# A nanobody against a DUF7079 protein

An aspartate on a loop was the landmark of this site on the DUF7079 domain-containing protein from Hymenobacter sp. In the starting model, the nanobody's CDR3 gathered around it, while CDR1 and CDR2 lay against helices rich in hydrophobic residues.

Target sequence: MKATELARRQPVWLALSEFYLDTELQPADFRRIQTVFDQSSYSAQEIRQIDYEEVGPVLVGNLLSMAGEWAGFDEAAVLAAVSKQAAKNVKIRTRFPIRWLWQRGIDYFNEDYFRRVFAS

Starting nanobody: QVQLQESGGGLVQAGDSLRLSCTTSGSTSSIKGMGWFRQAPGEEREFGASIVMFFSTYYADSVKGRFTISRDNAKNTVYLQMNSLKAEDTAVYYCAAKTRGLGIAESSFRYWGQGTQVTVSS

This is the structural model for those sequences.
Amino acid sequence: MKATELARRQPVWLALSEFYLDTELQPADFRRIQTVFDQSSYSAQEIRQIDYEEVGPVLVGNLLSMAGEWAGFDEAAVLAAVSKQAAKNVKIRTRFPIRWLWQRGIDYFNEDYFRRVFAS
Amino acid sequence: QVQLQESGGGLVQAGDSLRLSCTTSGSTSSIKGMGWFRQAPGEEREFGASIVMFFSTYYADSVKGRFTISRDNAKNTVYLQMNSLKAEDTAVYYCAAKTRGLGIAESSFRYWGQGTQVTVSS
């Protein structure tokens, strides 16, 4: 991934990571995240793909390394881990039906937050 | 509101298997994850297993490989299959539900059952 694309992607990675915290996002958080997504110039579908393929796999796959309540992430640690995932050039969950079930599980988990971010 | 009811506890011998069930009722569409915690006499309640996104499962190291969590969405029921039971597995087992996030801390689970006793004798 080029340095300019990485800089464009990183704010989106951090915003998506907040969907996985144990604390409930508030209206101000949704407005801030919406601004991050708008300024990225990624489409809604591209942002969902970034979640499916880059952010979700890292955070779901690393649960045991982050024991306790997830009230906030170390941003540098999140960026480093997600950057490694994105650099692999191999989509997580590439086999049907595993990819389909993965995307459905992510949607079940995050769809309400996506609706609230994009509906305003 | 969500109500959780555990069942399946009892007295077994070391090496035996036991399956716990947790049935959910009420506003179940708000539930994003389910888990099992356990509390041995005189100890703090500890995480055992959880399931999120219908299929993503997590286990404490002490039960990994012996316990399996699973879900039957049609019955609104989560199971804990406990194999190769040991005396140290003796505890009250609590079903718990969370509405947000992936953390496994007790404080991140919003709804709790009353518990079911599992006793493993040698």
């Amino acid at each position: 991934m080029k340095a300019t694309e990485l800089a464009r992607r990183q704010p989106v990675w951090l915003a998506l990571s907040e969907f996985y915290l144990d604390t409930e996002l508030q209206p101000a958080d949704f407005r801030r995240i919406q601004t991050v997504f708008d300024q990225s110039s990624y489409s809604a579908q591209e942002i969902r793909q970034i979640d499916y393929e880059e952010v979700g796999p890292v955070l779901v796959g690393n649960l045991l390394s982050m024991a306790g309540e997830w009230a906030g992430f170390d941003e540098a640690a999140v960026l480093a881990a997600v950057s490694k995932q994105a650099a692999k050039n191999v989509k997580i969950r590439t086999r049907f039906p595993i990819r389909w079930l993965w995307q459905r599980g992510i949607d079940y988990f995050n769809e309400d937050y996506f609706r609230r971010v994009f509906a305003s | 509101q969500v109500q959780l009811q555990e069942s399946g506890g009892g007295l077994v011998q070391a090496g035996d298997s036991l399956r716990l069930s947790c049935t959910t009722s009420g506003s179940t569409s708000s539930i994003k994850g389910m888990g099992w915690f356990r509390q041995a006499p005189g100890e703090e309640r500890e995480f055992g297993a959880s399931i999120v996104m219908f299929f993503s499962t997590y286990y404490a190291d002490s039960v990994k490989g012996r316990f399996t969590i699973s879900r039957d969405n049609a019955k609104n029921t989560v199971y804990l299959q406990m194999n190769s039971l040991k005396a140290e597995d003796t505890a009250v087992y609590y079903c718990a539900a969370k509405t947000r996030g992936l953390g496994i801390a007790e404080s991140s689970f919003r709804y709790w059952g009353q518990g079911t006793q599992v006793t493993v004798s040698s």

All structures and outcomes here were computed, and none was measured. Numbering runs sequentially along each chain and follows no antibody scheme. Each variant was compared with the parent sequence, meaning the best design up to that point.

## The acidic loop and the edge at target Tyr108

The first variant was Met53Phe/Arg100Phe. In CDR2, Met53 had rested against target Val60, Trp102, Gly105, Ile106 and Phe109. In CDR3, Arg100 had formed a salt bridge with target Asp112 and touched Tyr113. The pair appeared to improve predicted binding, and this variant became the parent sequence.

Phe53 now met target Tyr108, while binder Phe55 occupied the patch the methionine had left. Phe100 lay along target Asp22, Thr23 and Glu24. Better packing may have outweighed the lost salt bridge, but this comparison could credit neither mutation alone.

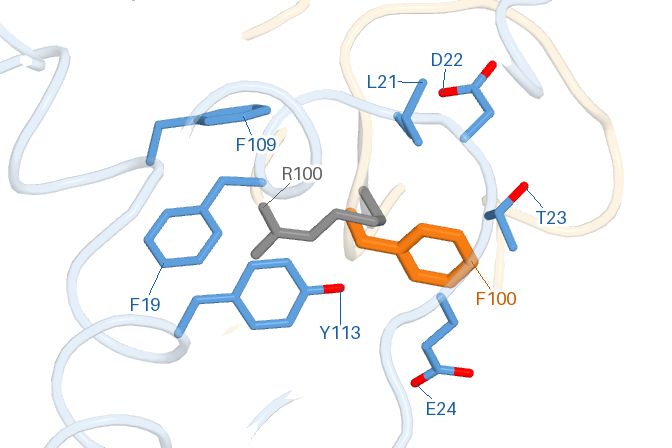
Arg100Phe near target Asp22, Thr23, Glu24 and Tyr113, with the old side chain gray, the new one orange and target residues blue. Here and below, any dashes link polar atoms that lie close in one sampled model; the text follows the consensus of the predictions, so the two can differ.

Ile31Pro changed a CDR1 residue whose backbone hydrogen-bonded to target Tyr108. Versus the parent sequence, it was predicted to bind far worse. The hydrogen bond survived, but binder Phe53 lost contact with that tyrosine. Proline's rigid ring may have disturbed the neighboring loops.

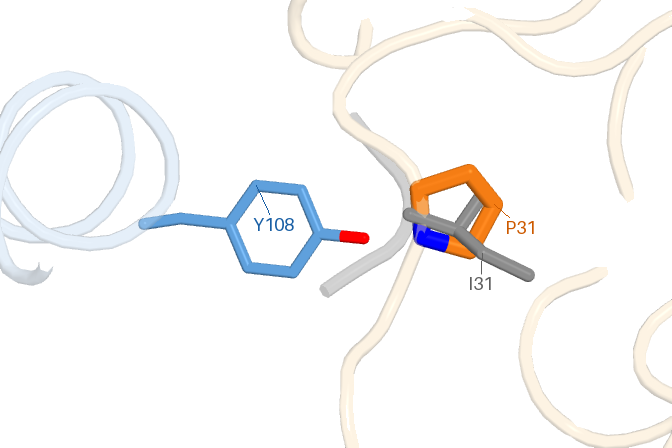
Ile31Pro beside target Tyr108.

## The hydrophobic helices and their rim

Leu102Phe altered a CDR3 residue nestled among target Tyr20, Leu59, Val60, Leu63 and Phe109, with its backbone hydrogen-bonded to Tyr20 and Asp22. Modelled binding was impaired. The ring still reached target Tyr20, Val60 and Phe109, but the leucine contacts and the backbone bond to Tyr20 were gone, suggesting a poorer fit to the pocket.

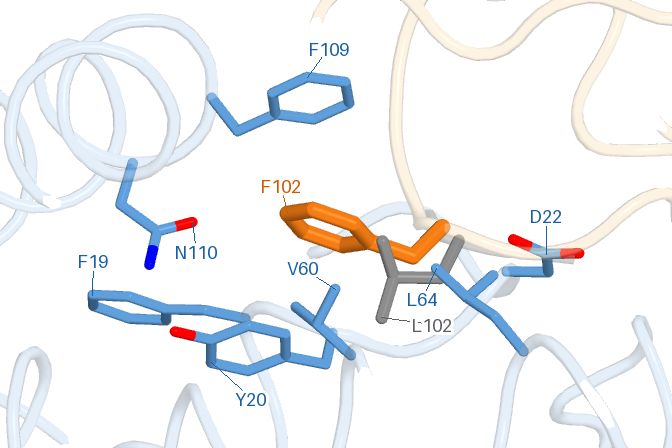
Leu102Phe among target Tyr20, Asp22, Val60 and Phe109.

Phe55Glu replaced the CDR2 ring covering target Val60, Trp102, Gly105, Ile106 and Phe109. Once it was introduced, the predicted interaction weakened. Glutamate made no lasting contact, and binder Val52 parted from target Phe109. This nonpolar patch probably offered a carboxylate nothing in exchange for shedding its water.

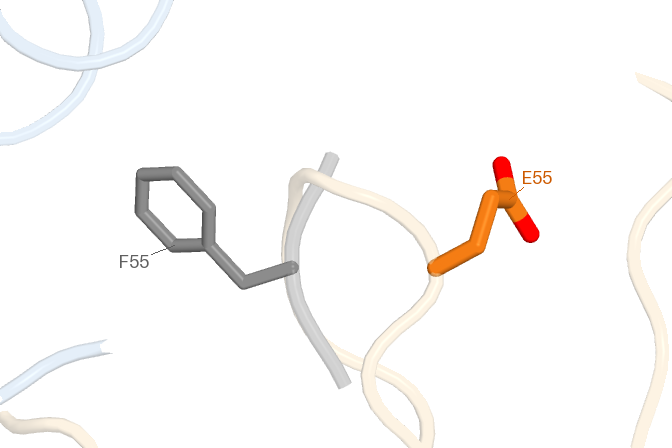
Phe55Glu, with the old binder laid onto the new pose and no target residue near enough to draw.

Tyr58Leu changed a CDR2 residue that leaned on target Ala67. It appeared to have essentially no effect on predicted binding and was not kept. Leu58 touched target Leu63, and binder Leu102 gained contact with target Trp70. One peripheral contact may simply have replaced another.

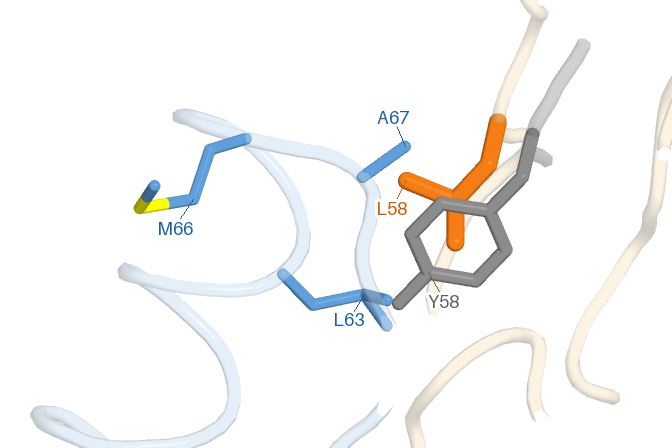
Tyr58Leu near target Leu63, Met66 and Ala67.

## The CDR2 and CDR3 surfaces

Ser56Phe/Phe100Trp enlarged a CDR2 serine touching target Leu64 and the CDR3 ring lying on target Asp22, Thr23 and Glu24. The variant was expected to bind far worse than the parent sequence. It could not be placed reliably on the target. Crowding was plausible, but either mutation could have been responsible.

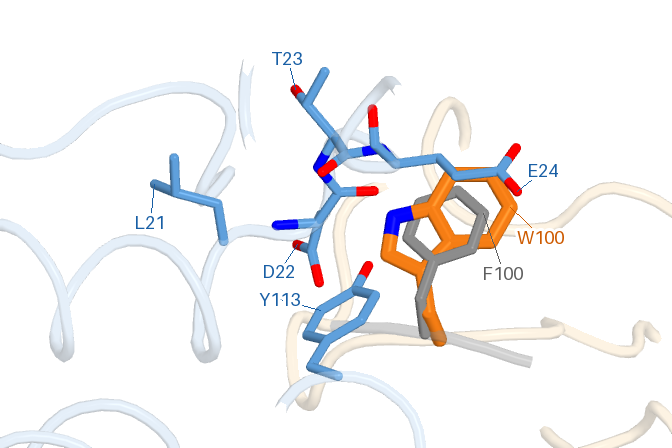
Phe100Trp near target Asp22, Thr23, Glu24 and Tyr113.

Gly103Glu added a side chain where the CDR3 backbone hydrogen-bonded to target Asp22. Predicted binding was severely impaired, and no dependable bound arrangement emerged. Likely explanations were repulsion from the aspartate or the loss of a backbone shape that glycine adopts easily.

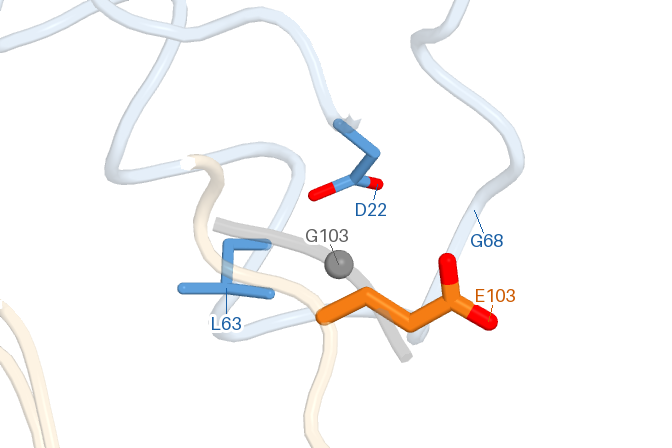
Gly103Glu with target Asp22, Leu63 and Gly68.

Phe54Ile replaced a CDR2 ring that spanned target Gly105 and Tyr108. With this mutation, the modelled interaction weakened. Isoleucine kept only the Gly105 contact, so the reach or flat face of the ring probably mattered beyond its hydrophobicity.

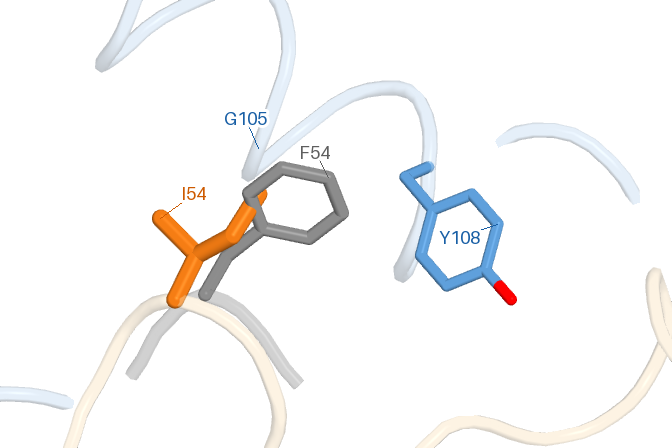
Phe54Ile beside target Gly105 and Tyr108.

Tyr58Leu/Leu102Val changed both the residue on target Ala67 and the leucine in the pocket beside target Tyr20. Together they appeared to impair predicted binding. Leu58 touched target Leu64, while Val102 kept its backbone bonds but fell short of target Leu59 and Val60. Since Tyr58Leu alone had been about neutral, the shorter valine was the likelier cause.

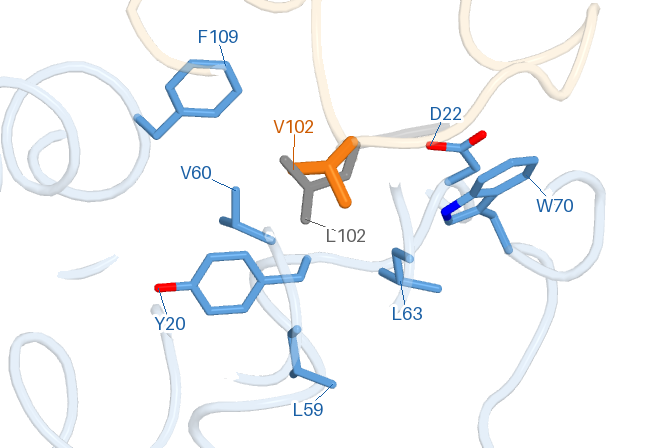
Leu102Val among target Tyr20, Leu59, Val60 and Phe109.

Leu102Arg put a charge in place of the leucine that touched target Tyr20, Leu59, Val60, Leu63 and Phe109. Against the parent sequence, it was computed to bind far worse. The model found no convincing placement, plausibly because a long, charged side chain is costly to bury among nonpolar ones.

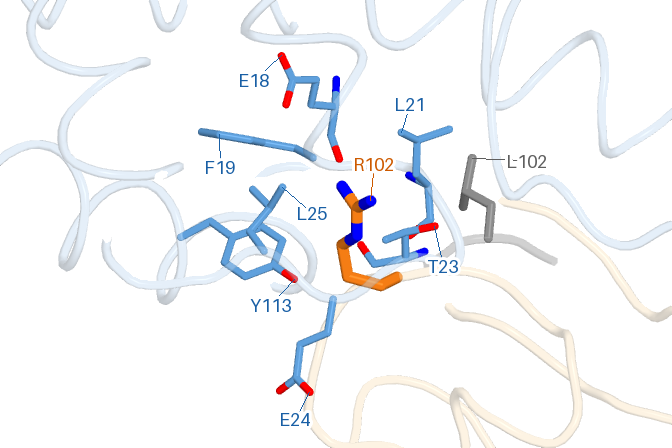
Leu102Arg laid onto the earlier pose, near target Glu18, Phe19, Glu24 and Tyr113.

Tyr58Asn exchanged the ring on target Ala67 for a small amide. Predicted binding was improved, and this variant became the parent sequence. Asn58 had no steady partner, while binder Leu102 gained contact with target Trp70. The neutral Tyr58Leu had gained that contact too, so the contacts did not explain the improvement.

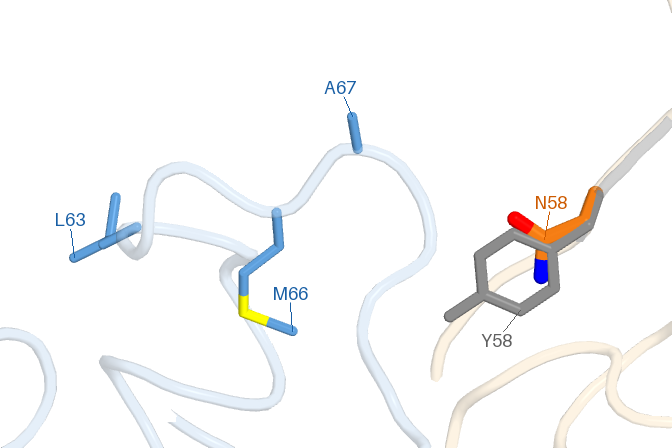
Tyr58Asn near target Leu63, Met66 and Ala67.

## Around target Tyr20 and Phe109

Ile31Arg/Leu102Gly changed the CDR1 residue bonded to target Tyr108 and removed the side chain that now touched target Tyr20, Leu59, Val60, Trp70 and Phe109. Once both were introduced, the predicted interaction weakened sharply, leaving no trustworthy pose. An emptied pocket was a reasonable explanation, though the arginine may have contributed.

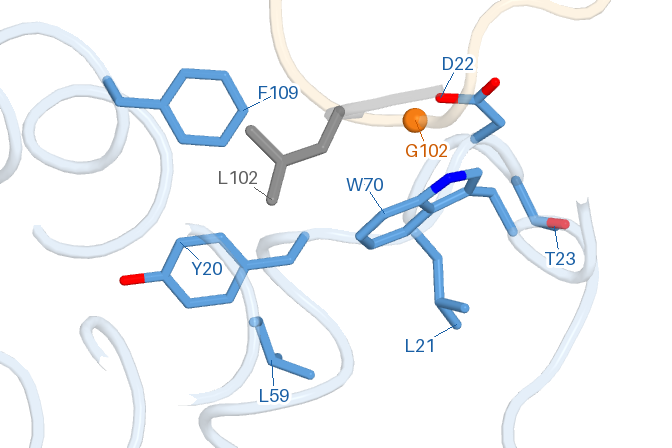
Leu102Gly laid onto the earlier pose, among target Tyr20, Leu59, Trp70 and Phe109.

Phe54His/Leu102Trp altered the ring on target Gly105 and Tyr108 along with the same pocket leucine. The pair appeared to impair modelled binding greatly. His54 retained only target Tyr108. The new tryptophan reached target Leu64 but lost Leu59, Trp70 and the backbone bond to Tyr20. The resemblance to Leu102Phe suggested excess bulk, although the two mutations were not separated.

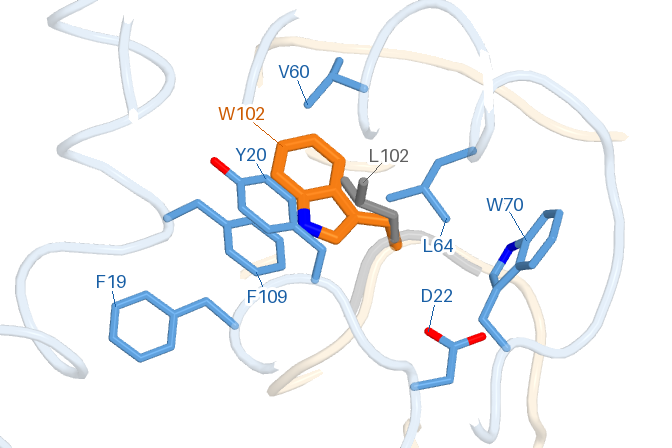
Leu102Trp among target Tyr20, Val60, Leu64 and Phe109.

Gly101Glu changed a CDR3 glycine that only grazed target Tyr20, Leu21, Asp22 and Phe109. The variant was predicted to bind far worse than the parent sequence, and its position on the target was uncertain. Despite its light contacts, glycine may have occupied a spot too tight, or too close to the aspartate, for glutamate.

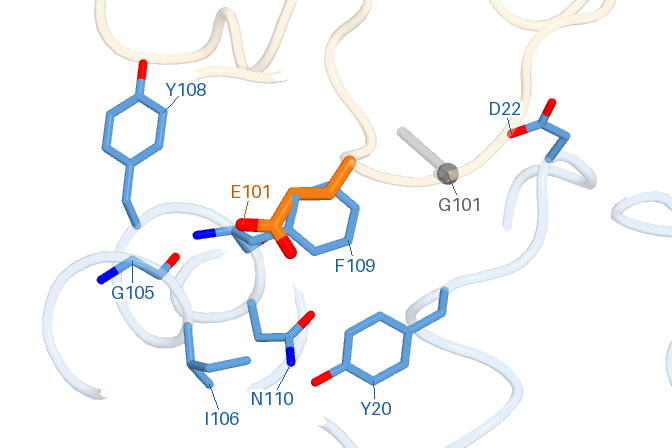
Gly101Glu laid onto the earlier pose, near target Tyr20, Asp22 and Phe109.

Leu102Ser put a small hydroxyl side chain where leucine had met target Tyr20, Leu59, Val60, Trp70 and Phe109. Computed binding was impaired. Serine preserved the backbone bonds and added hydrogen bonds to the backbones of target Tyr20 and Leu59, yet it packed only against Val60. Binder Phe55 also lost target Phe109. The new polar bonds apparently did not repay the lost hydrophobic burial.

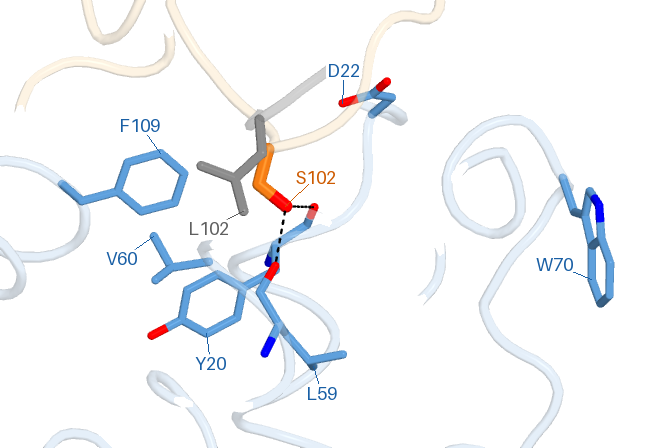
Leu102Ser among target Tyr20, Leu59, Val60 and Trp70.

## The rings on the acidic loop and helical patch

Phe100Arg restored the original residue in place of the ring along target Asp22, Thr23 and Glu24. With arginine back, the predicted interaction weakened greatly. Arg100 hydrogen-bonded to target Tyr113 and the Phe19 backbone but did not recover its salt bridge. Binder Leu102 lost its backbone bond and packing with target Tyr20, and binder Lys32 lost its bond to target Tyr108.

This reversal isolated the value of Phe100, at least in this background. Although a positive charge might seem suited to an acidic loop, the ring probably seated CDR3 better.

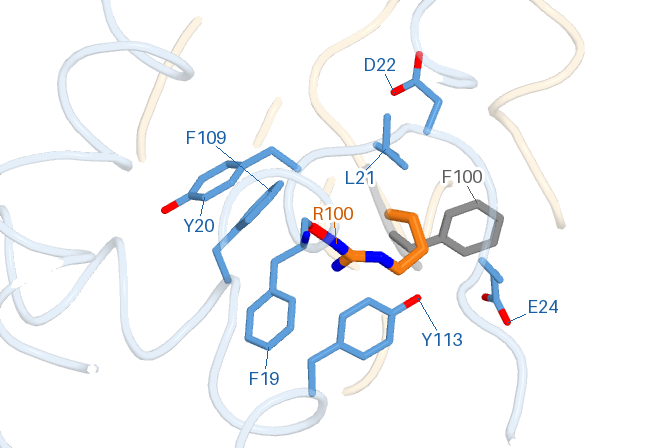
Phe100Arg near target Phe19, Asp22, Glu24 and Tyr113.

Phe55Ile/Phe100Gly replaced both the ring on the patch around target Trp102 and the ring on target Asp22, Thr23 and Glu24. The pair appeared to impair predicted binding severely, and no reliable complex was obtained. Lost packing at both places could have explained this, but their shares remained unknown.

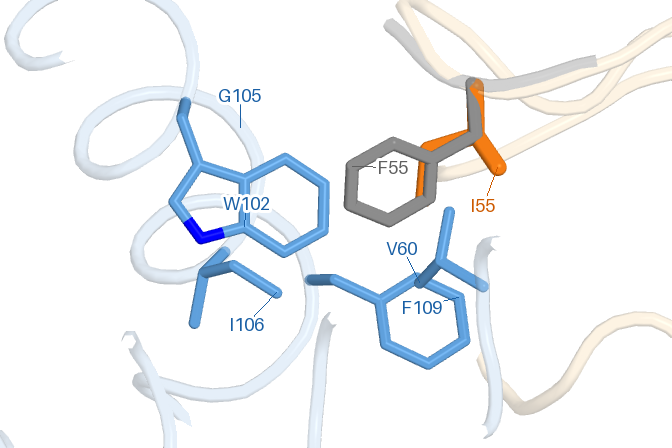
Phe55Ile laid onto the earlier pose, near target Val60, Trp102, Ile106 and Phe109.

## The whole interface

The best design carried Met53Phe/Tyr58Asn/Arg100Phe. It was predicted to bind far better than the starting nanobody, with moderate confidence in the modelled interface.

Final nanobody: QVQLQESGGGLVQAGDSLRLSCTTSGSTSSIKGMGWFRQAPGEEREFGASIVFFFSTNYADSVKGRFTISRDNAKNTVYLQMNSLKAEDTAVYYCAAKTFGLGIAESSFRYWGQGTQVTVSS

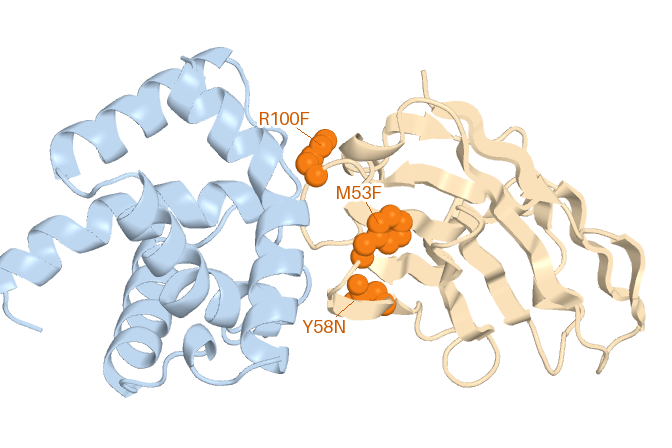
The final complex, with the target pale blue, the binder pale orange and side chains that differ from the start as orange spheres.

The predictions favored a CDR3 that held target Asp22 through backbone hydrogen bonds and a salt bridge from binder Lys98. Within that CDR, they preferred phenylalanine at 100, glycine over glutamate at 101 and 103, and leucine at 102, where it combined hydrophobic packing with a backbone bond to target Tyr20. Smaller, aromatic, polar and charged replacements for that leucine all fared worse, alone or in pairs.

In CDR2, the predictions favored phenylalanines at 54 and 55 against the target helices, and a small polar asparagine at peripheral position 58. Binder Phe53 lay against target Tyr108, but its own contribution was never isolated. The models argued against proline at binder position 31, a negative charge on the hydrophobic patch, and giving up well-fitted packing for extra hydrogen bonds.